Interviewer: The target is a DUF4440 domain-containing protein from Granulicella, with this sequence: MLSAADKREIVAVVHGFEDAWAKRDMDAFRAMLTEDCDWVNIVGMHWHGREEVTEMHRVLLEGRYKGVNVHTLSHEESEIAPGVALVVQKSQLDDFTTPDGHLVKGLQNMGIMVLVKRDGKWLIRASENSSIDPRASMKPPAQ

The starting binder is a nanobody, numbered sequentially along its chain: QVQLVESGGGLVQPGRSLRLSCAASGYSFRLFWFAWYRQAPGKQRELVASIDDKGSTNYADSVKGRFTISRDNGKNTVYLQMNSLKPEDTAVYYCNVIVGDYWGQGTQVTVSS

The predicted pose of the binder on its target:
């Protein structure tokens, strides 16, 4: 059971990610990660450690997501062990146009973060994100 | 900022080979996934081949067995070896960094008698 103070700190990490993205503040983002952070992105790339995770977010924000912000739509946090929390979150990107001219509207992601408390501070130890596919609810599987 | 420069295109006869190169600048070549795309006049840009950071590859059915994508992390370069070329392979070939969505300017390949 997370304390009220721990919940506030964990929620601050969730919005801190959103804020660092908006400001393109890679130093702030880097400071939110454990040294050994694992990150799996929406296309299945796995980045190992704080330095790789930070650099690859910089690559994304300078390229495909230049001028594009992320917005947290919902978050649920729970304790899974002493000093270890799970966050399940839904987010949405601004509309954007890809370099080859394709308009992407209303892209939503569902993600999981594992946070750990180290020296009184909650840090991201692992993250995985998936794109929400609205077509997945169109037809149930055949029996 | 990632920049990609393709080279090695040209005019060749059917059945011959070409090797395309994509020189990548930037800090993180070894972490990138790369793809080659091509676009013939009046057609949509299509995926030809891809290679991940560990060297695992995928190919379009139309090029399987004829084309080979490879990478050299020491030279920051991705290659497309194109064997048994056919007139339908005529296109501008583009190098792409998957995730980040960076593109080169393209190199023309023309296969004709």
């Amino acid at each position: 059971m997370l304390s009220a103070a721990d919940k506030r700190e964990i929620v601050a990490v969730v919005h801190g990610f959103e804020d660092a993205w908006a400001k393109r503040d890679m130093d702030a983002f880097r400071a939110m990660l454990t040294e050994d952070c694992d990150w799996v992105n929406i296309v299945g790339m796995h980045w190992h450690g704080r330095e790789e995770v930070t650099e690859m977010h910089r690559v994304l924000l300078e390229g495909r997501y230049k001028g594009v912000n992320v917005h947290t739509l919902s978050h649920e946090e729970s304790e899974i062990a002493p000093g270890v929390a799970l966050v399940v979150q839904k987010s949405q990107l601004d509309d954007f146009t890809t370099p080859d001219g394709h308009l992407v509207k209303g892209l939503q992601n569902m993600g999981i973060m594992v946070l750990v408390k180290r020296d009184g501070k909650w840090l991201i130890r692992a993250s995985e994100n998936s794109s929400i596919d609205p077509r997945a609810s169109m037809k149930p599987p055949a029996q | 900022q990632v920049q990609l420069v393709e080279s090695g295109g040209g005019l060749v006869q059917p059945g011959r080979s070409l090797r395309l190169s994509c020189a990548a600048s930037g800090y993180s070549f070894r972490l990138f996934w790369f793809a080659w795309y091509r676009q013939a006049p009046g057609k949509q840009r299509e995926l030809v081949a891809s290679i991940d950071d560990k060297g695992s590859t995928n190919y379009a059915d139309s090029v399987k067995g004829r084309f080979t994508i490879s990478r050299d992390n020491g030279k920051n370069t991705v290659y497309l070896q194109m064997n048994s070329l056919k007139p339908e392979d005529t296109a501008v070939y583009y190098c792409n960094v998957i995730v980040g969505d960076y593109w080169g300017q393209g190199t023309q390949v023309t296969v004709s008698s």

Designer: All the structures and binding outcomes here are computed predictions, and none is a measurement.

Interviewer: Can L31F, in the binder's CDR1 loop, be regarded as beneficial for engaging the target?

Designer: Binder Leu31 rests against Glu52 and Met56 on a target helix. The edit is predicted to be highly detrimental, so the parent sequence stays. No reliable bound arrangement emerges, perhaps because the ring is too bulky for the space leucine fills.

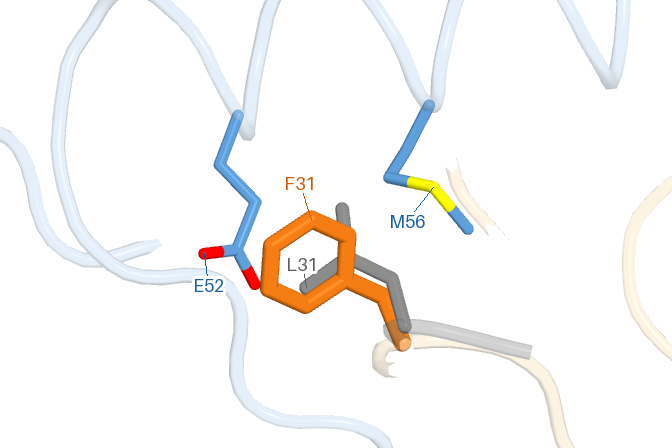
L31F beside target Glu52 and Met56, with the old side chain gray, the new one orange and target residues blue. The close-ups each come from a single predicted structure, whose polar contacts are dashed; the text follows the consensus of the predictions, so the two can differ.

Interviewer: How does V99E/G100P/Y102E, in CDR3, alter the interaction?

Designer: Binder Val99 touches target Met45 and Leu60, and Gly100 shares a backbone hydrogen bond with target Arg64. Binder Tyr102 lies against target Val59 and Gly63, hydrogen-bonding to their backbone. The predicted interaction is diminished. Glu99 keeps valine's neighbours and adds target Val43, Pro100 meets target Val59, and Glu102 only grazes target Gly63 and Arg64. The backbone bond to Arg64 disappears, as does binder Ser28's hydrogen bond to target Glu55. These losses may matter, but no single edit can be blamed.

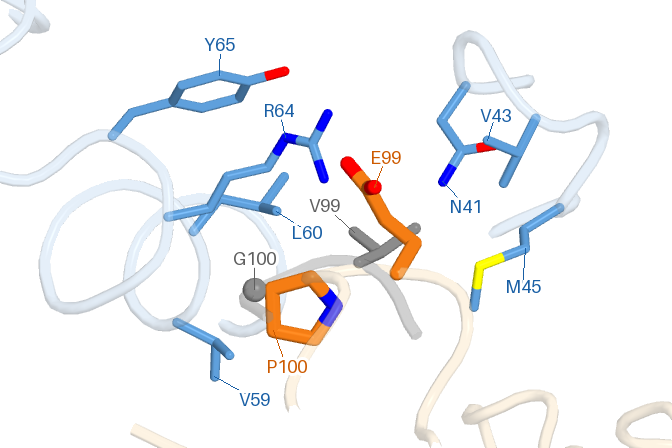
V99E/G100P with target Val43, Met45, Val59, Leu60 and Arg64.

Interviewer: Does S28H/D101I/Y102V favour or disfavour binding?

Designer: Binder Ser28 bonds to target Glu55 and Tyr102 to the target backbone, while Asp101 forms a salt bridge with target Arg64 and touches target Pro99. The variant is predicted to disfavour binding strongly. It cannot be placed with confidence, so I can only suspect that giving up these polar links together is costly.

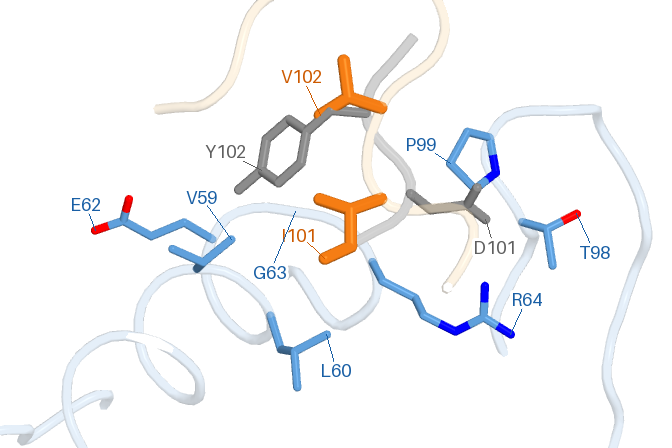
D101I/Y102V with target Val59, Gly63, Arg64 and Pro99.

Interviewer: Can S28G/W33F/D101I be considered beneficial?

Designer: Binder Trp33 covers Gly44 and Met45 on a target strand, while Ser28 and Asp101 hold target Glu55 and Arg64. The prediction is no, it is very detrimental. There is no dependable complex to inspect. D101I recurs here, but its companions prevent me from isolating its effect.

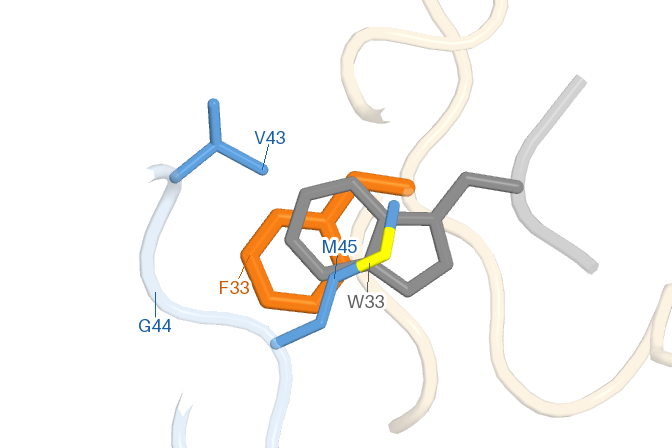
W33F with target Val43, Gly44 and Met45.

Interviewer: How does Y102K alone alter the interaction?

Designer: Binder Tyr102 both contacts and hydrogen-bonds to target Val59 and Gly63. The modelled interaction is diminished. Lys102 finds no lasting partner, and the bonds from binder Ser28 to target Glu55 and binder Gly100 to target Arg64 also vanish. The ring probably steadies the wider interface in a way flexible lysine cannot.

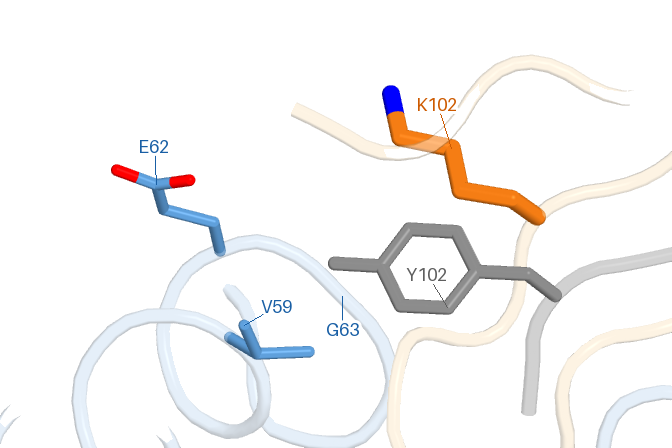
Y102K with target Val59, Glu62 and Gly63.

Interviewer: Comment on whether S28P/F32Q/Y102K favours binding.

Designer: Binder Phe32 sits against target Met56 and Val59, Ser28 bonds to target Glu55, and Tyr102 holds target Val59 and Gly63. The variant is expected to disfavour binding. Pro28 touches Glu55 without the hydrogen bond, Gln32 merely brushes target Met45, Met56 and Val59, and Lys102 again has no stable contact. Binder Val99 gains target Met56, but Gly100 loses its backbone bond. Replacing aromatic rings with polar chains plausibly leaves this nonpolar surface poorly covered.

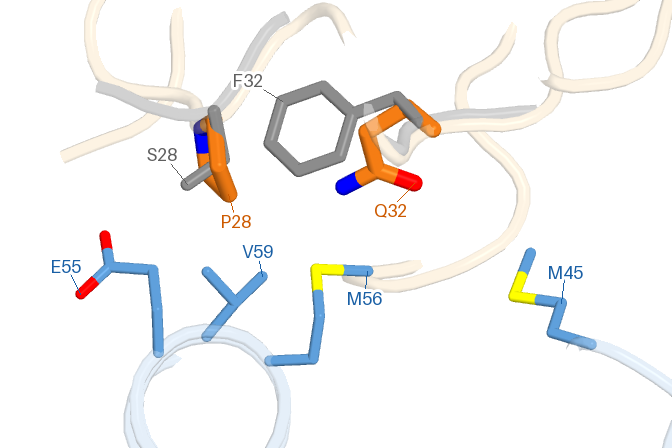
S28P/F32Q with target Met45, Glu55, Met56 and Val59.

Interviewer: Is S28N/W33Y/D101Y beneficial for engagement?

Designer: Binder Ser28, Trp33 and Asp101 engage the target's Glu55, its strand at Gly44 and Met45, and its Arg64 and Pro99, respectively. The variant is predicted to be severely detrimental, with no trustworthy placement. Removing the charge that pairs with Arg64 may contribute, though there are no contacts to confirm it.

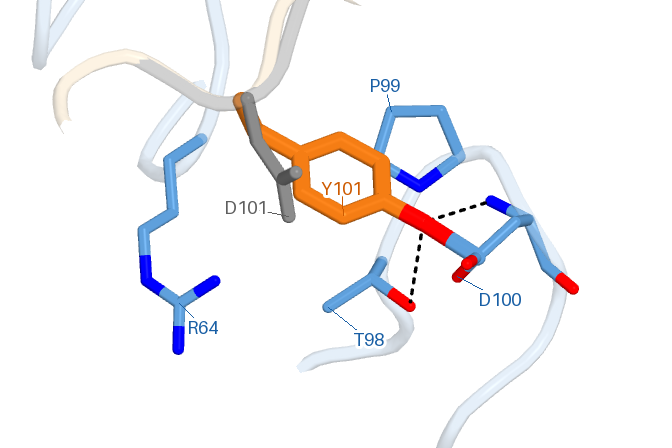
D101Y with target Arg64, Thr98, Pro99 and Asp100.

Interviewer: What does L31F/V99A/Y102L do to the interaction?

Designer: Binder Leu31 contacts target Glu52 and Met56, Val99 meets target Met45 and Leu60, and Tyr102 holds target Val59 and Gly63. The computed interaction is greatly diminished, and the starting binder remains the parent sequence. The bound arrangement is uncertain. L31F did the same alone, so it could account for the result.

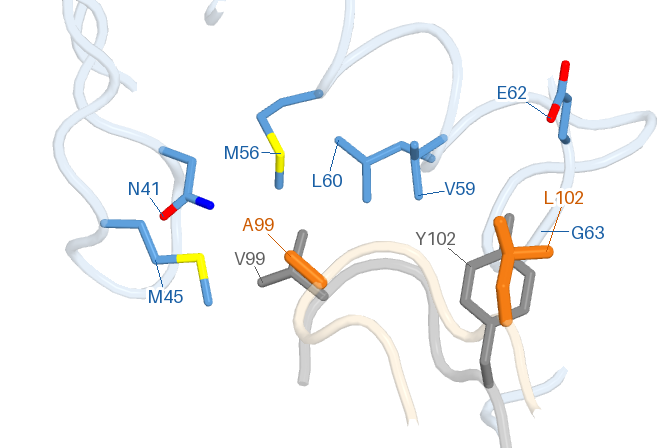
V99A/Y102L with target Met45, Val59, Leu60 and Gly63.

Interviewer: Does Y27R favour or disfavour binding?

Designer: Binder Tyr27, in CDR1, leans on target Glu55. The edit is predicted to favour binding and enters the parent sequence. Arg27 itself has no steady partner. Binder Val99 gains target Trp47 and Met56, while binder Trp103 leaves target Pro99 and binder Asp101 nears the similarly charged target Asp100. The contacts don't clearly explain the gain, although a positive charge may suit this glutamate-rich helix.

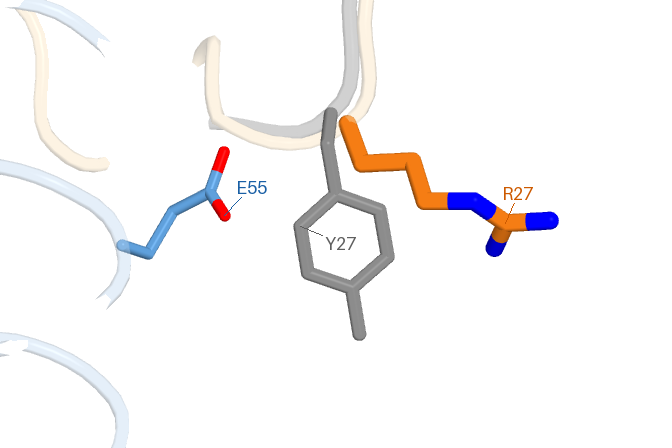
Y27R with target Glu55.

Interviewer: Can S28T/G100D/Y102H be regarded as beneficial on that parent sequence?

Designer: Binder Ser28, Gly100 and Tyr102 still hydrogen-bond to target Glu55, Arg64, and Val59 and Gly63, respectively. The prediction is no, it is detrimental, so these edits are dropped. Thr28 touches target Glu55 and Met56 without the bond, binder Asp100 bonds to Arg64's backbone, and His102 only skims target Pro99. Binder Trp33 gains target Val43, but Val99 loses target Trp47 and Met56. Losing the tyrosine's hold is one likely contributor.

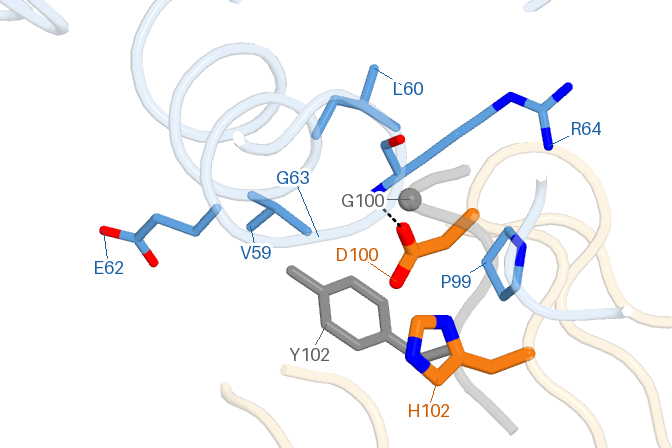
G100D/Y102H with target Val59, Gly63, Arg64 and Pro99.

Interviewer: State how S28M/F32Y/I98K alters the interaction.

Designer: Binder Ser28 bonds to target Glu55, Phe32 contacts target Met56 and Val59, and Ile98, in CDR3, touches target Met45. The predicted interaction is enhanced, and this becomes the parent sequence. Met28 lies along target Glu52, Glu55 and Met56, Tyr32 keeps Met56, and Lys98 touches target Val43 and Met45. Binder Val2 and Val99 also reach target Val59. Broader packing may outweigh serine's lost hydrogen bond, though the credit belongs to the set.

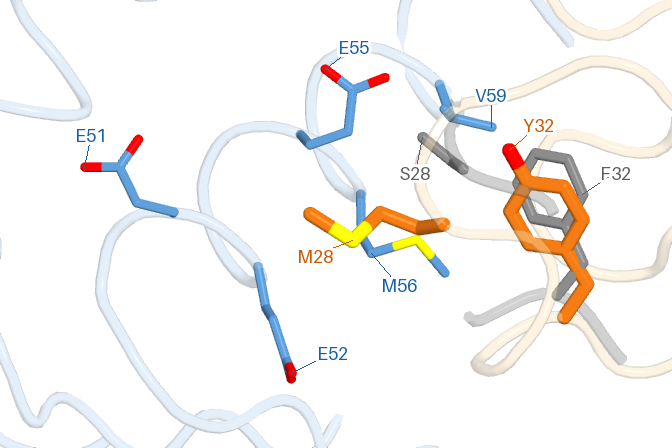
S28M/F32Y with target Glu52, Glu55, Met56 and Val59.

Interviewer: Does L31A favour binding, disfavour it, or do neither?

Designer: Binder Leu31 still nestles against target Glu52 and Met56. The edit is expected to disfavour binding and is not kept. Alanine scarcely reaches either residue, binder Arg30 loses its salt bridge to Glu52, and binder Trp103 loses contact with target Asp100. A methyl group seems too small to seat CDR1 on the helix.

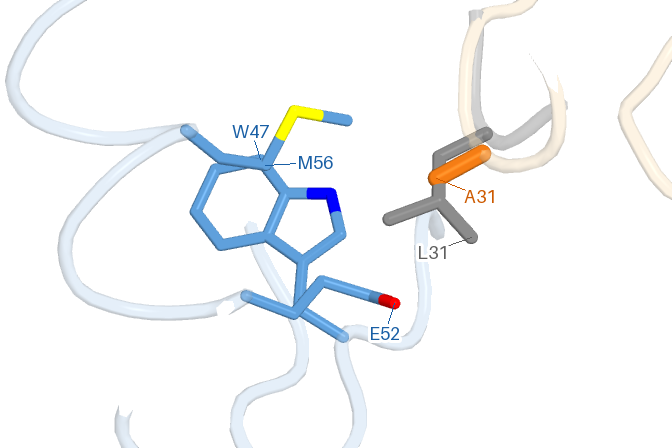
L31A with target Trp47, Glu52 and Met56.

Interviewer: Can L31D be considered beneficial?

Designer: It replaces the same leucine against target Glu52 and Met56. It is predicted to be highly detrimental, so leucine stays. Asp31 puts a negative charge near Glu52, and binder Arg30 again loses its salt bridge. Repulsion probably compounds the loss of nonpolar contact.

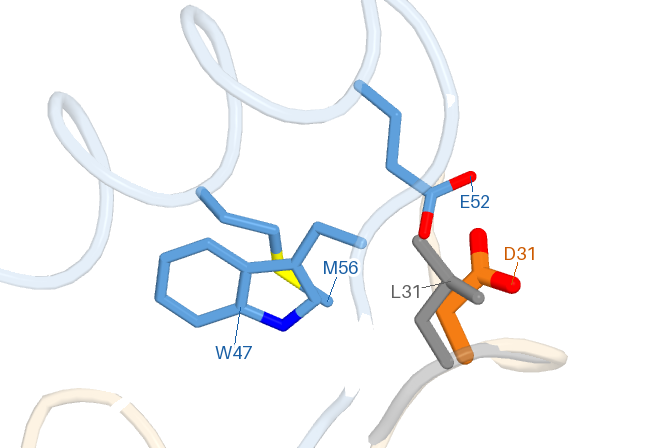
L31D with target Trp47, Glu52 and Met56.

Interviewer: How does V99H/G100Q/Y102F change the interaction?

Designer: Binder Val99 now touches target Met45, Trp47, Met56, Val59 and Leu60. Gly100 bonds to target Arg64, and Tyr102 to target Val59 and Gly63. The modelled interaction is essentially unaltered, so the parent sequence stands. His99 contacts target Ile42, Val43 and Leu60, while Gln100 keeps the backbone bond and adds target Val59 and Leu60. Phe102 lies against target Val59, Glu62 and Gly63 without hydrogen bonds, and binder Trp103 leaves target Asp100. The ring at 102 may matter more than its hydroxyl, or gains and losses may cancel.

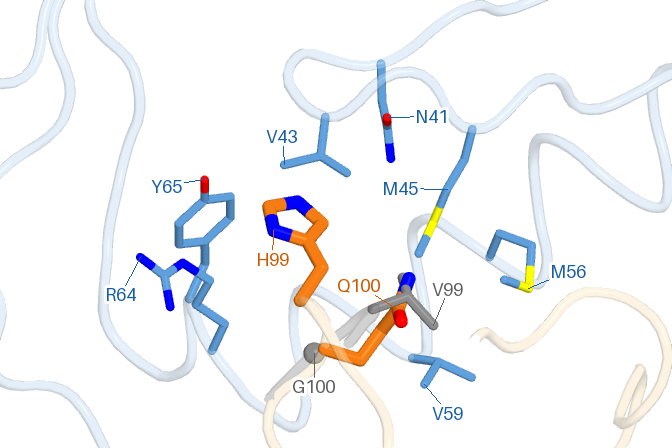
V99H/G100Q with target Val43, Met45, Val59 and Arg64.

Interviewer: Comment on whether K98W/V99F/G100I favours or disfavours binding.

Designer: Binder Lys98 touches target Val43 and Met45, Val99 sits among target Met45, Trp47, Met56, Val59 and Leu60, and Gly100 offers only its backbone bond to target Arg64. The variant is predicted to favour binding and is carried forward. Trp98 rests on Val43, and Phe99 spans target Ile42, Val43, Met45, Leu60 and Arg64. Ile100 adds target Val59 and Leu60 while preserving the backbone bond, and binder Asp101 is no longer close to target Asp100. Together, the larger hydrophobic side chains probably fill the space between strand and helix better.

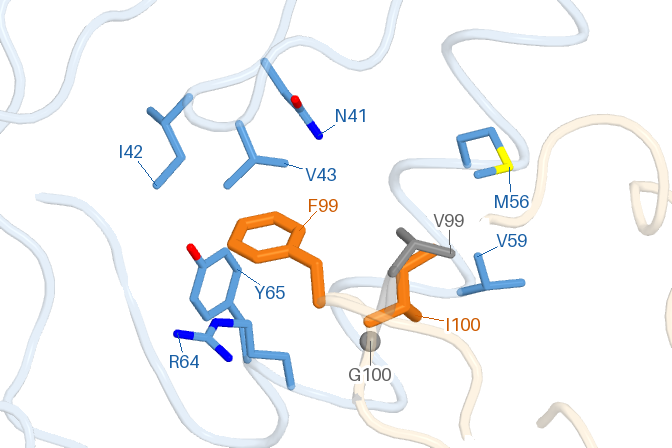
V99F/G100I, with the old binder laid onto the new pose, beside target Ile42, Val43, Val59 and Arg64.

Interviewer: Which design is best overall?

Designer: The one carrying Y27R/S28M/F32Y/I98W/V99F/G100I, which has a confidently modelled interface and is predicted to bind far better than the starting binder: QVQLVESGGGLVQPGRSLRLSCAASGRMFRLYWFAWYRQAPGKQRELVASIDDKGSTNYADSVKGRFTISRDNGKNTVYLQMNSLKPEDTAVYYCNVWFIDYWGQGTQVTVSS

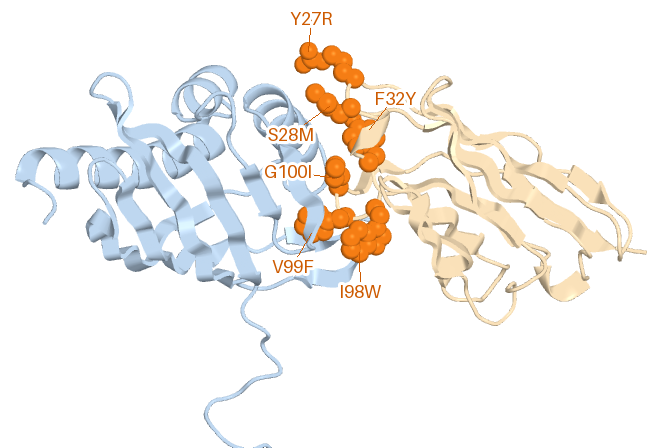
The final complex, with the target pale blue, the binder pale orange and side chains that differ from the start as orange spheres.

Interviewer: What does this target want from a binder?

Designer: The predictions favour hydrophobic coverage of target Val43, Met45, Met56, Val59 and Leu60, bordered by complementary charges. In CDR1, that means methionine at 28, leucine at 31 and aromatic residues at 32 and 33. Binder Arg30 pairs with target Glu52 and, in the final complex, binder Arg27 pairs with target Glu55.

In CDR3, they favour large hydrophobic residues at 98 to 100 as a group, with the backbone bond from 100 to target Arg64 intact. They also favour an aromatic ring at 102 against target Val59 and Gly63. Binder Asp101's salt bridge to Arg64 looks worth keeping, although neither it nor Trp33 is ever edited alone.

They argue against an aromatic, tiny or acidic residue at binder position 31, and against lysine at 102. With less certainty, since the evidence comes from combined edits, they also discourage proline at 100 and glutamine at 32.